# Mutating a helical minibinder against a DUF6285 protein

The starting design is a 76-residue minibinder whose two helices lie against a largely helical surface of its target, a DUF6285 domain-containing protein from Phenylobacterium.

Starting design: EEEEEEEEEFKKMLKFIRALAKIFVSRLRKQFEIYVAIYELLIRSGGSSEHLEVAKLYFAAAKARFKNFQAFEALR

Target: MITHPRTEELVESVRLWIDEIRPTLDPRNAFLARVAANALATVHRELTHGPDAEADAVRLVSGLLDREGGHAELNSELCDRIRSGDFTVETPGLLAALAVMARNQLAIDQPNYKPEGSL

Computed backbone of the complex, before any changes:
């Protein structure tokens, strides 16, 4: 069992500490503390879920392009193929891959996102 | 007093958080290009039900990413 905190655990601890002290701060610093806590919550989710989301994106885009590559390289080529018209909404698997990548990104950036008609 | 001490500790922590924010601003900006390309694809393809659902997801994702970028910029 690991006894040293990982980076995401340290970020979460700082966030919780900020929330604990916020009632003792003046109004300006209390506002900044809320902004900081929300930012740290996003960093925590990025550190926790980001690697899996990136791995999904690499897998999906590699399959669409039929090649291997790094995340940035694959994304750049995907953009090029979309803008050139080589990839269209009729390209097999494209819309499904985009939906997966969008949902993974929303889970990090806005985990409480509610699509229209959803509760 | 104790409130002044906690305010000073919070200000020190803000400096650390601002340094983290600079790192994550760079990561957030790099993803903007793909969101624009996908939005252009979906707009130019017309309005099938399947296309509209993916467009809504990507608009929501782009909006959420931009909102987080603004939050990190506000801490600088």
């Amino acid at each position: 069992m690991i006894t040293h905190p990982r980076t995401e655990e340290l970020v979460e601890s700082v966030r919780l500490w900020i929330d604990e002290i916020r009632p003792t701060l003046d109004p300006r610093n209390a506002f900044l503390a809320r902004v900081a806590a929300n930012a740290l919550a996003t960093v925590h989710r990025e550190l926790t879920h980001g690697p899996d989301a990136e791995a999904d994106a690499v897998r999906l885009v590699s399959g669409l392009l039929d090649r291997e590559g790094g995340h940035a390289e694959l994304n750049s080529e995907l953009c090029d193929r979309i803008r050139s018209g080589d990839f269209t909404v009729e390209t097999p698997g494209l819309l499904a891959a985009l939906a997966v990548m969008a949902r993974n990104q929303l889970a990090i950036d806005q985990p409480n996102y509610k699509p229209e008609g959803s509760l | 007093e104790e409130e002044e001490e906690e305010e000073e500790e919070f200000k020190k922590m803000l400096k650390f958080i601002r340094a983290l924010a600079k790192i994550f601003v760079s990561r957030l900006r790099k993803q903007f290009e793909i969101y624009v390309a996908i939005y252009e694809l979906l707009i130019r393809s017309g309005g099938s039900s399947e296309h509209l659902e993916v467009a809504k997801l990507y608009f929501a994702a782009a909006k959420a990413r931009f909102k987080n970028f603004q939050a990190f910029e506000a801490l600088r």

The binder's first helix begins beside target Trp17, Ile21 and Leu25, passes target Val43 and Glu46, and ends near target Val89. The second runs back along the target's stretch from Leu95 to Asp109 and finishes against target Val35 and Ala36. All structures and binding outcomes here come from computed models of the complex, not from measurements.

Mutations are always in the binder. Each mutant is made from and compared with the parent sequence, meaning the best design so far.

## Mutant 1

Q: What happens when Glu7 goes to Tyr and Phe10 to His?

A: Predicted affinity decreases, and the parent sequence stays. Glu7 hydrogen-bonds to target Asn29, while Phe10 nestles among target Ile21, Leu25, Asn29, Leu32 and Ala33. The mutant cannot be placed reliably, so its contacts are unknown. Polar histidine may suit that mostly greasy pocket poorly, but either mutation could be responsible.

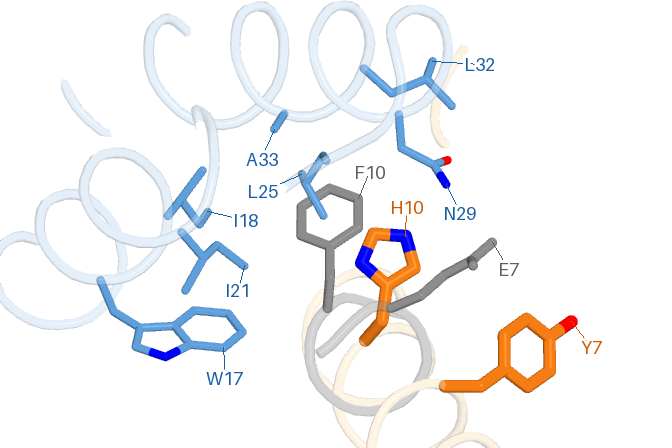
Phe10 to His and Glu7 to Tyr, with old side chains in gray, new ones in orange, and target residues including Ile21, Leu25 and Asn29 in blue. Dashes in these pictures mark polar contacts in a single prediction; the text goes by what most predictions agree on, which may be fewer bonds.

## Mutant 2

Q: How does Ala61 to Leu fare?

A: It increases predicted affinity and enters the parent sequence. Alanine in the second helix touches target Ala102 and Leu106; leucine keeps both and also reaches target Gln105 and Asp109. The larger nonpolar side chain probably fills spare room, outweighing the loss of binder Arg65's salt bridge to target Glu46 and binder Asn68's hydrogen bond to target Asp109.

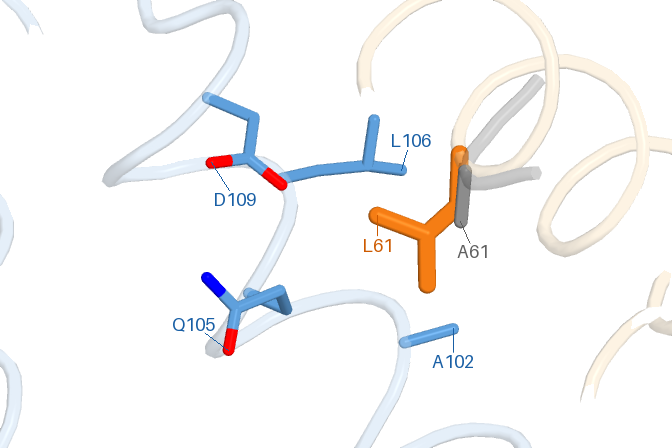
Ala61 to Leu beside target Ala102, Gln105, Leu106 and Asp109.

## Mutant 3

Q: What follows from Leu57 to Tyr with Leu75 to Asn?

A: Predicted affinity decreases sharply, and neither mutation is kept. Leu57 lies against target Ala99, Ala102 and Arg103, and Leu75 against target Val35 and Ala36. No dependable model of the mutant complex emerges. Tyrosine may be too bulky for its site, and asparagine too polar for its own.

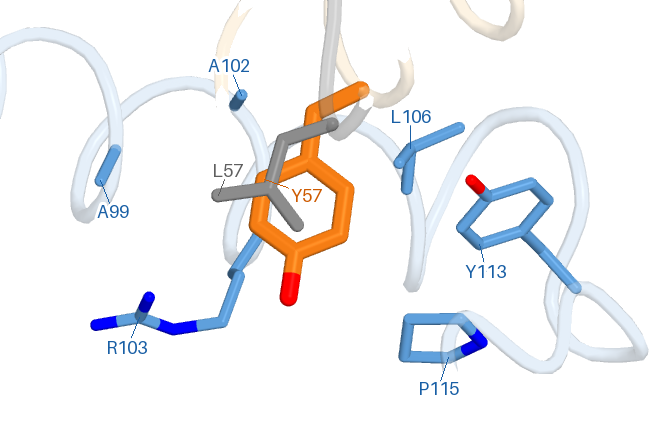
Leu57 to Tyr with nearby target residues, including Ala99, Ala102 and Arg103.

## Mutant 4

Q: What do Ile34 to Thr and Asn68 to Leu do together?

A: They bring a large increase in predicted affinity, and both are carried forward. Asn68 only grazes target Thr42 and Asp109, whereas leucine settles against target Ala39 and Thr42. Thr34 keeps isoleucine's contact with target Cys79 but gives up target Leu78. Binder Arg65 also regains its salt bridge to target Glu46. New nonpolar packing at position 68 is a plausible cause, though neither mutation is tested alone.

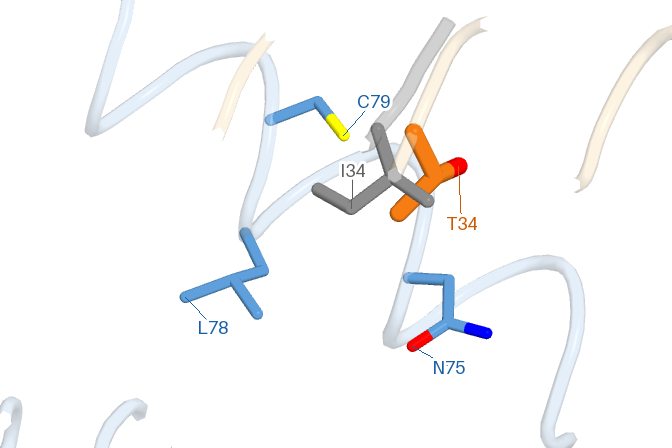
Ile34 to Thr beside target Asn75, Leu78 and Cys79.

## Mutant 5

Q: What is the effect of Met13 to Val plus Glu33 to Gln?

A: Predicted affinity is about the same, so the parent sequence stands. Methionine touches target Val14 and Trp17, and valine touches target Trp17 and Ile18, perhaps an even exchange of nonpolar contacts. Glu33 scarcely reaches target Arg83, so little seems lost when glutamine finds no lasting partner.

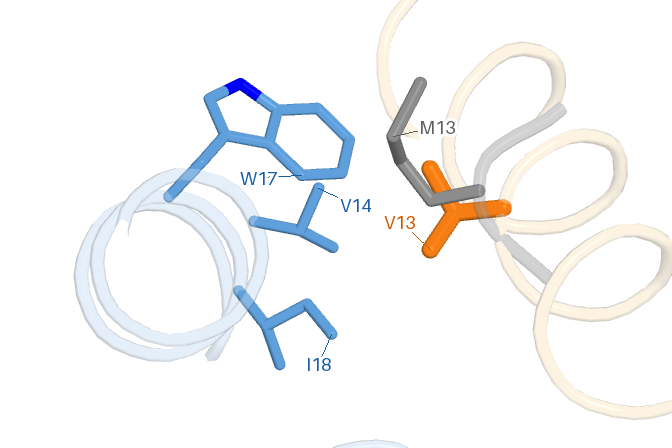
Met13 to Val beside target Val14, Trp17 and Ile18.

## Mutant 6

Q: How does the binder respond to Glu9 to Asp and Leu75 to Gln?

A: Its predicted affinity decreases, and both mutations are dropped. The shorter Asp9 loses most of glutamate's contact with target Trp17. Leu75 covers target Leu32, Val35 and Ala36; glutamine packs against only the last, though it hydrogen-bonds to the backbone of target Leu32. That bond may not repay the lost packing. Binder Glu7 also loses its hydrogen bonds to the target.

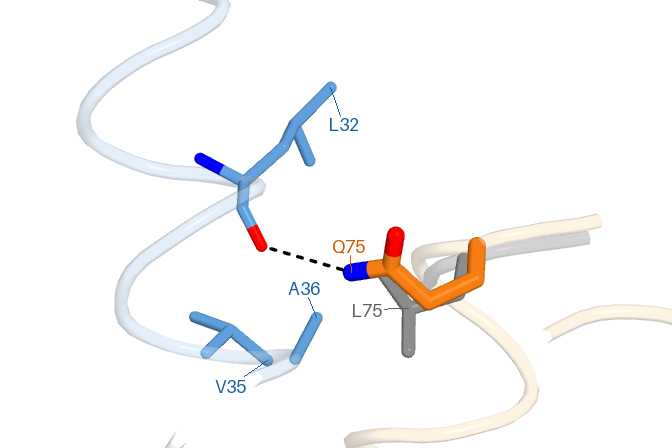
Leu75 to Gln beside target Leu32, Val35 and Ala36.

## Mutant 7

Q: What comes of Ile17 to Leu with Leu42 to Met?

A: The pair decreases predicted affinity and is set aside. Leu17 keeps target Leu40 and adds target Ala36, while Met42 rests on target Val89 and Leu95, which Leu42 hardly reaches. These added contacts do not explain the result. Losses elsewhere may matter, including binder Phe16's contact with target Val11 and binder Val54's with target Ala99.

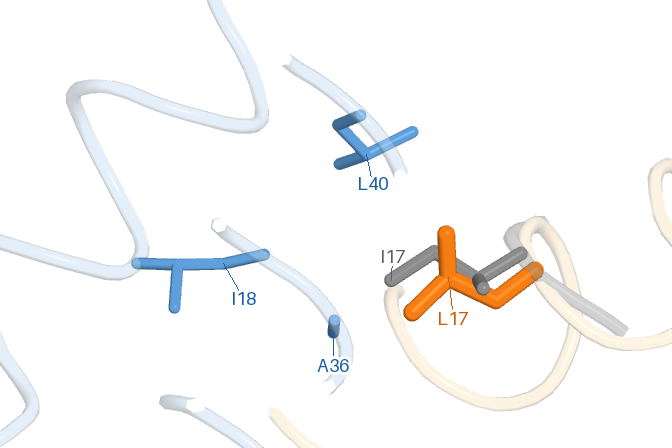
Ile17 to Leu beside target Ile18, Ala36 and Leu40.

## Mutant 8

Q: Where do Phe10 to Leu and His51 to Ser leave the design?

A: Predicted affinity barely moves, and the parent sequence is retained. Leu10 holds target Leu25 and Asn29 but lacks the ring's contacts with target Ile18, Ile21, Leu32 and Ala33. Ser51 keeps target Leu95 and loses target Val89. Gains elsewhere may compensate: binder Glu9 hydrogen-bonds to target Trp17, and binder Met13 reaches target Ile18.

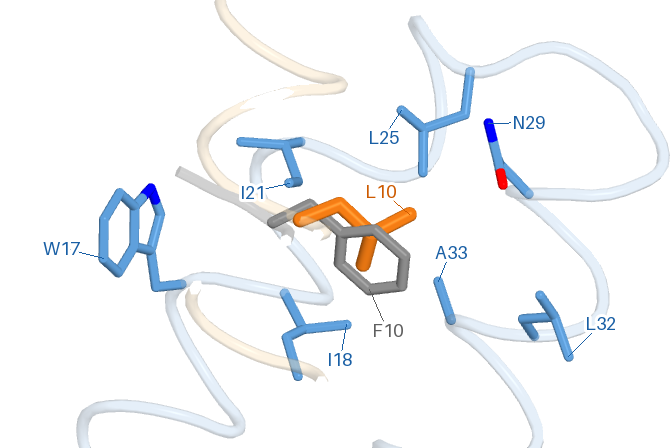
Phe10 to Leu among target residues including Ile21, Leu25, Asn29 and Leu32.

## Mutant 9

Q: What does His51 to Pro do?

A: It leaves predicted affinity essentially unchanged and is not adopted. Proline touches target Val89 and Leu95, just as histidine does. Although proline often disrupts helices, this position lies near the start of the second helix, where its ring is probably easier to accommodate.

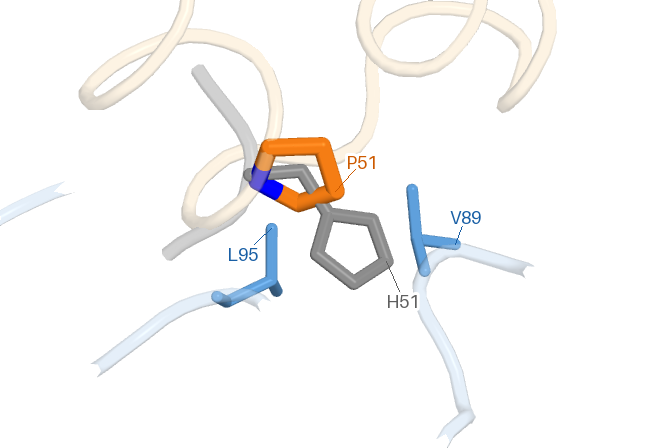
His51 to Pro beside target Val89 and Leu95.

## Mutant 10

Q: What results from Glu6 to Pro and Glu9 to Lys?

A: Predicted affinity increases, and this mutant becomes the parent sequence. Glu6 touches target Ile21 and hydrogen-bonds to target Thr24; proline simply rests on that threonine. Position 9 shifts from target Trp17 to Ile21, and binder Met13 takes over contacts with target Ile18 and Ile21 from binder Phe10. This repacking, or less charge crowding at the binder's acidic N-terminus, may help, but the mutations' effects cannot be separated.

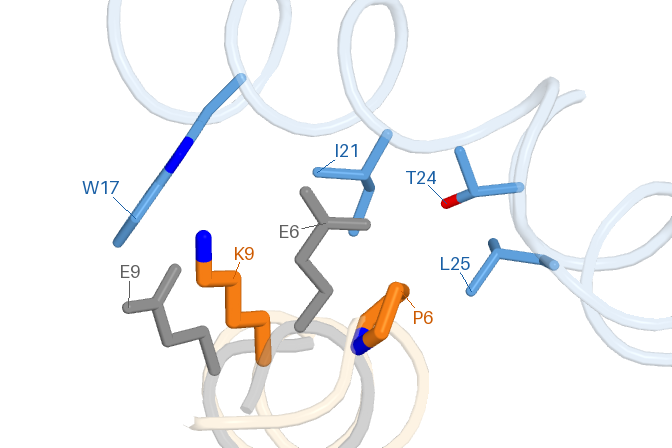
Glu6 to Pro and Glu9 to Lys beside target Trp17, Ile21, Thr24 and Leu25.

## Mutant 11

Q: How do Phe24 to Leu and Glu33 to Ala turn out?

A: A decrease in predicted affinity rules the pair out. Phe24 lies against target Val43, which the smaller leucine only brushes. Ala33 loses glutamate's marginal contact with target Arg83. Since Mutant 5 gives up that contact without evident cost, the missing aromatic ring is the likelier cause.

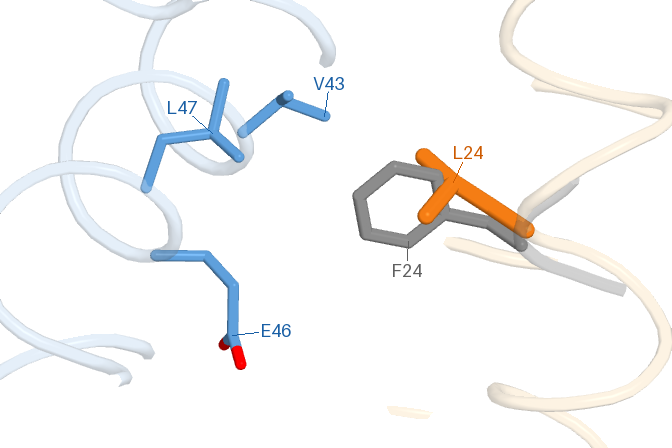
Phe24 to Leu beside target Val43, Glu46 and Leu47.

## Mutant 12

Q: What happens with Glu7 to Asp and Leu61 to Gln?

A: Predicted affinity decreases, leaving the parent sequence in place. Asp7 reproduces glutamate's contacts, including hydrogen bonds to target Asn29 and the backbone of target Asp26. Gln61 keeps target Gln105 but loses leucine's hold on target Ala102 and Leu106. Together with Mutant 2, this suggests that the site prefers a sizeable nonpolar side chain.

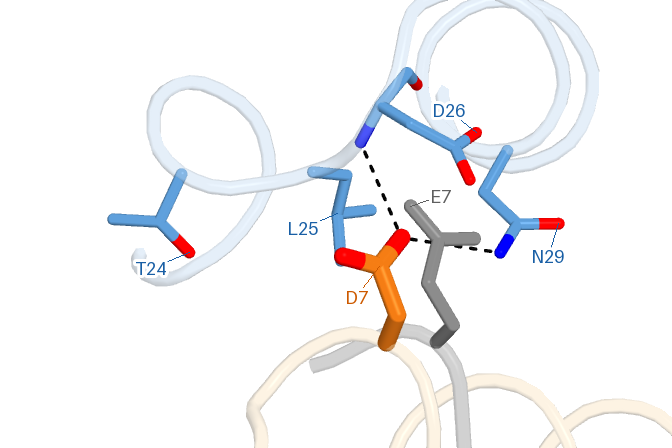
Glu7 to Asp beside target Thr24, Leu25, Asp26 and Asn29.

## Mutant 13

Q: What is the outcome of Glu50 to Met with Leu75 to Asn?

A: There is a large decrease in predicted affinity, and neither mutation is retained. Met50 touches target Leu95 as glutamate does. Asn75, however, makes no stable contact where leucine covers target Leu32, Val35 and Ala36. Every mutant with a polar residue here has lost ground, which points to this hydrophobic patch, although each carries a second mutation.

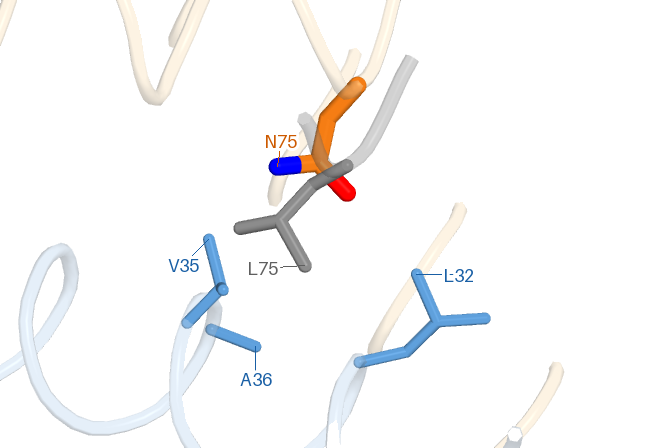
Leu75 to Asn beside target Leu32, Val35 and Ala36.

## Mutant 14

Q: How does Ala60 to Ser affect the design?

A: Predicted affinity holds roughly steady, so alanine stays. Both small residues sit against target Tyr113. The mutant adds a backbone hydrogen bond between binder Ser60 and target Gln110, perhaps worth little because such bonds often just replace ones made with water.

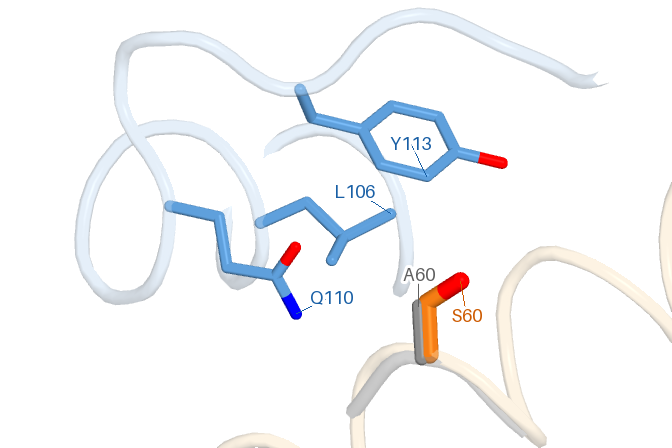
Ala60 to Ser beside target Leu106, Gln110 and Tyr113.

## Mutant 15

Q: What do Gln31 to Asn and Glu50 to Asp produce?

A: No clear change in predicted affinity appears, and the parent sequence remains. Both side chains shorten by one carbon. Position 31 loses its faint contact with target Glu46, and position 50 largely withdraws from target Leu95. Neither original contact seems to contribute much.

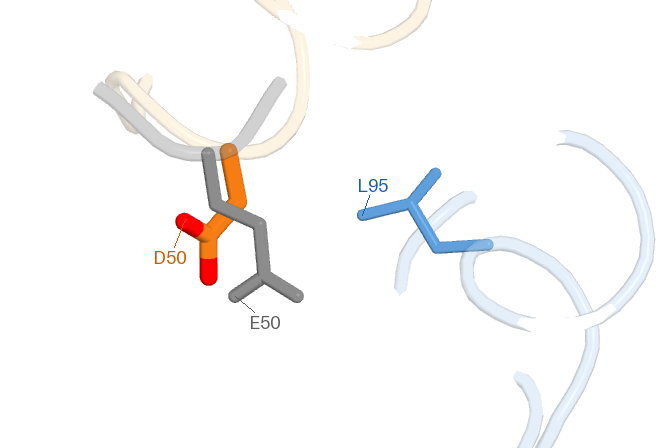
Glu50 to Asp beside target Leu95.

## Mutant 16

Q: What follows from Gln31 to Arg and Arg65 to Ala?

A: Predicted affinity increases, and both mutations are kept. Arg65 forms salt bridges with target Glu46 and Asp109, while alanine has no lasting target contact. Arg31 now pairs with target Glu46, which glutamine hardly reaches. The first helix may offer a better approach to that acid, but the contacts alone do not explain the net gain or say which mutation supplies it.

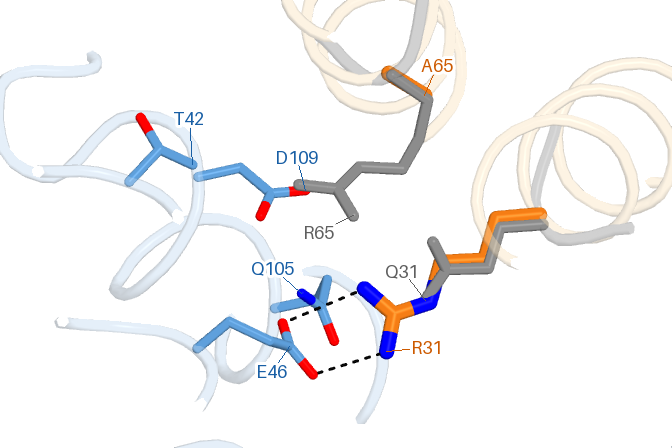
Arg65 to Ala and Gln31 to Arg beside target Thr42, Glu46, Gln105 and Asp109.

## The resulting design

Mutant 16 is the best design overall: EEEEEPEEKFKKMLKFIRALAKIFVSRLRKRFETYVAIYELLIRSGGSSEHLEVAKLYFALAKAAFKLFQAFEALR

It carries Glu6 to Pro, Glu9 to Lys, Gln31 to Arg, Ile34 to Thr, Ala61 to Leu, Arg65 to Ala and Asn68 to Leu. Its predicted affinity is far above that of the starting design, and its interface is modelled with confidence.

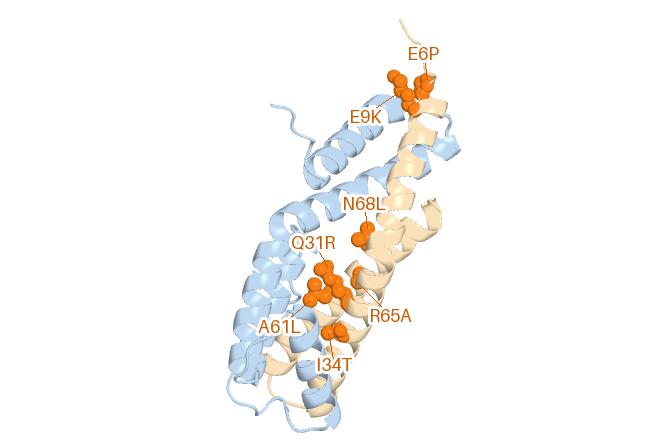
The final complex, with the target in pale blue, the binder in pale orange and side chains that differ from the start as orange spheres.

## What this target wants from a binder

The predictions favor broad nonpolar packing from both helices. On the second helix, they favor leucine at position 61 against target Ala102 and Leu106, at 68 against target Ala39 and Thr42, and at 75 against target Leu32, Val35 and Ala36. Only the benefit of Leu61 is shown by a lone mutation.

On the first helix, the favored design places Phe24 on target Val43 and Arg31 opposite target Glu46. It pairs Pro6 with Lys9 near target Thr24 and Ile21, and keeps nonpolar side chains at positions 10 and 13, where smaller ones appear tolerated. Binder positions 51 and 60 also accept the substitutions tried.

The predictions argue against polar residues at binder positions 61 and especially 75, and more tentatively against histidine at 10, tyrosine at 57 or a smaller side chain at 24. Extra contacts or hydrogen bonds do not reliably increase predicted affinity, so they are a poor reason to uncover the target's hydrophobic patches.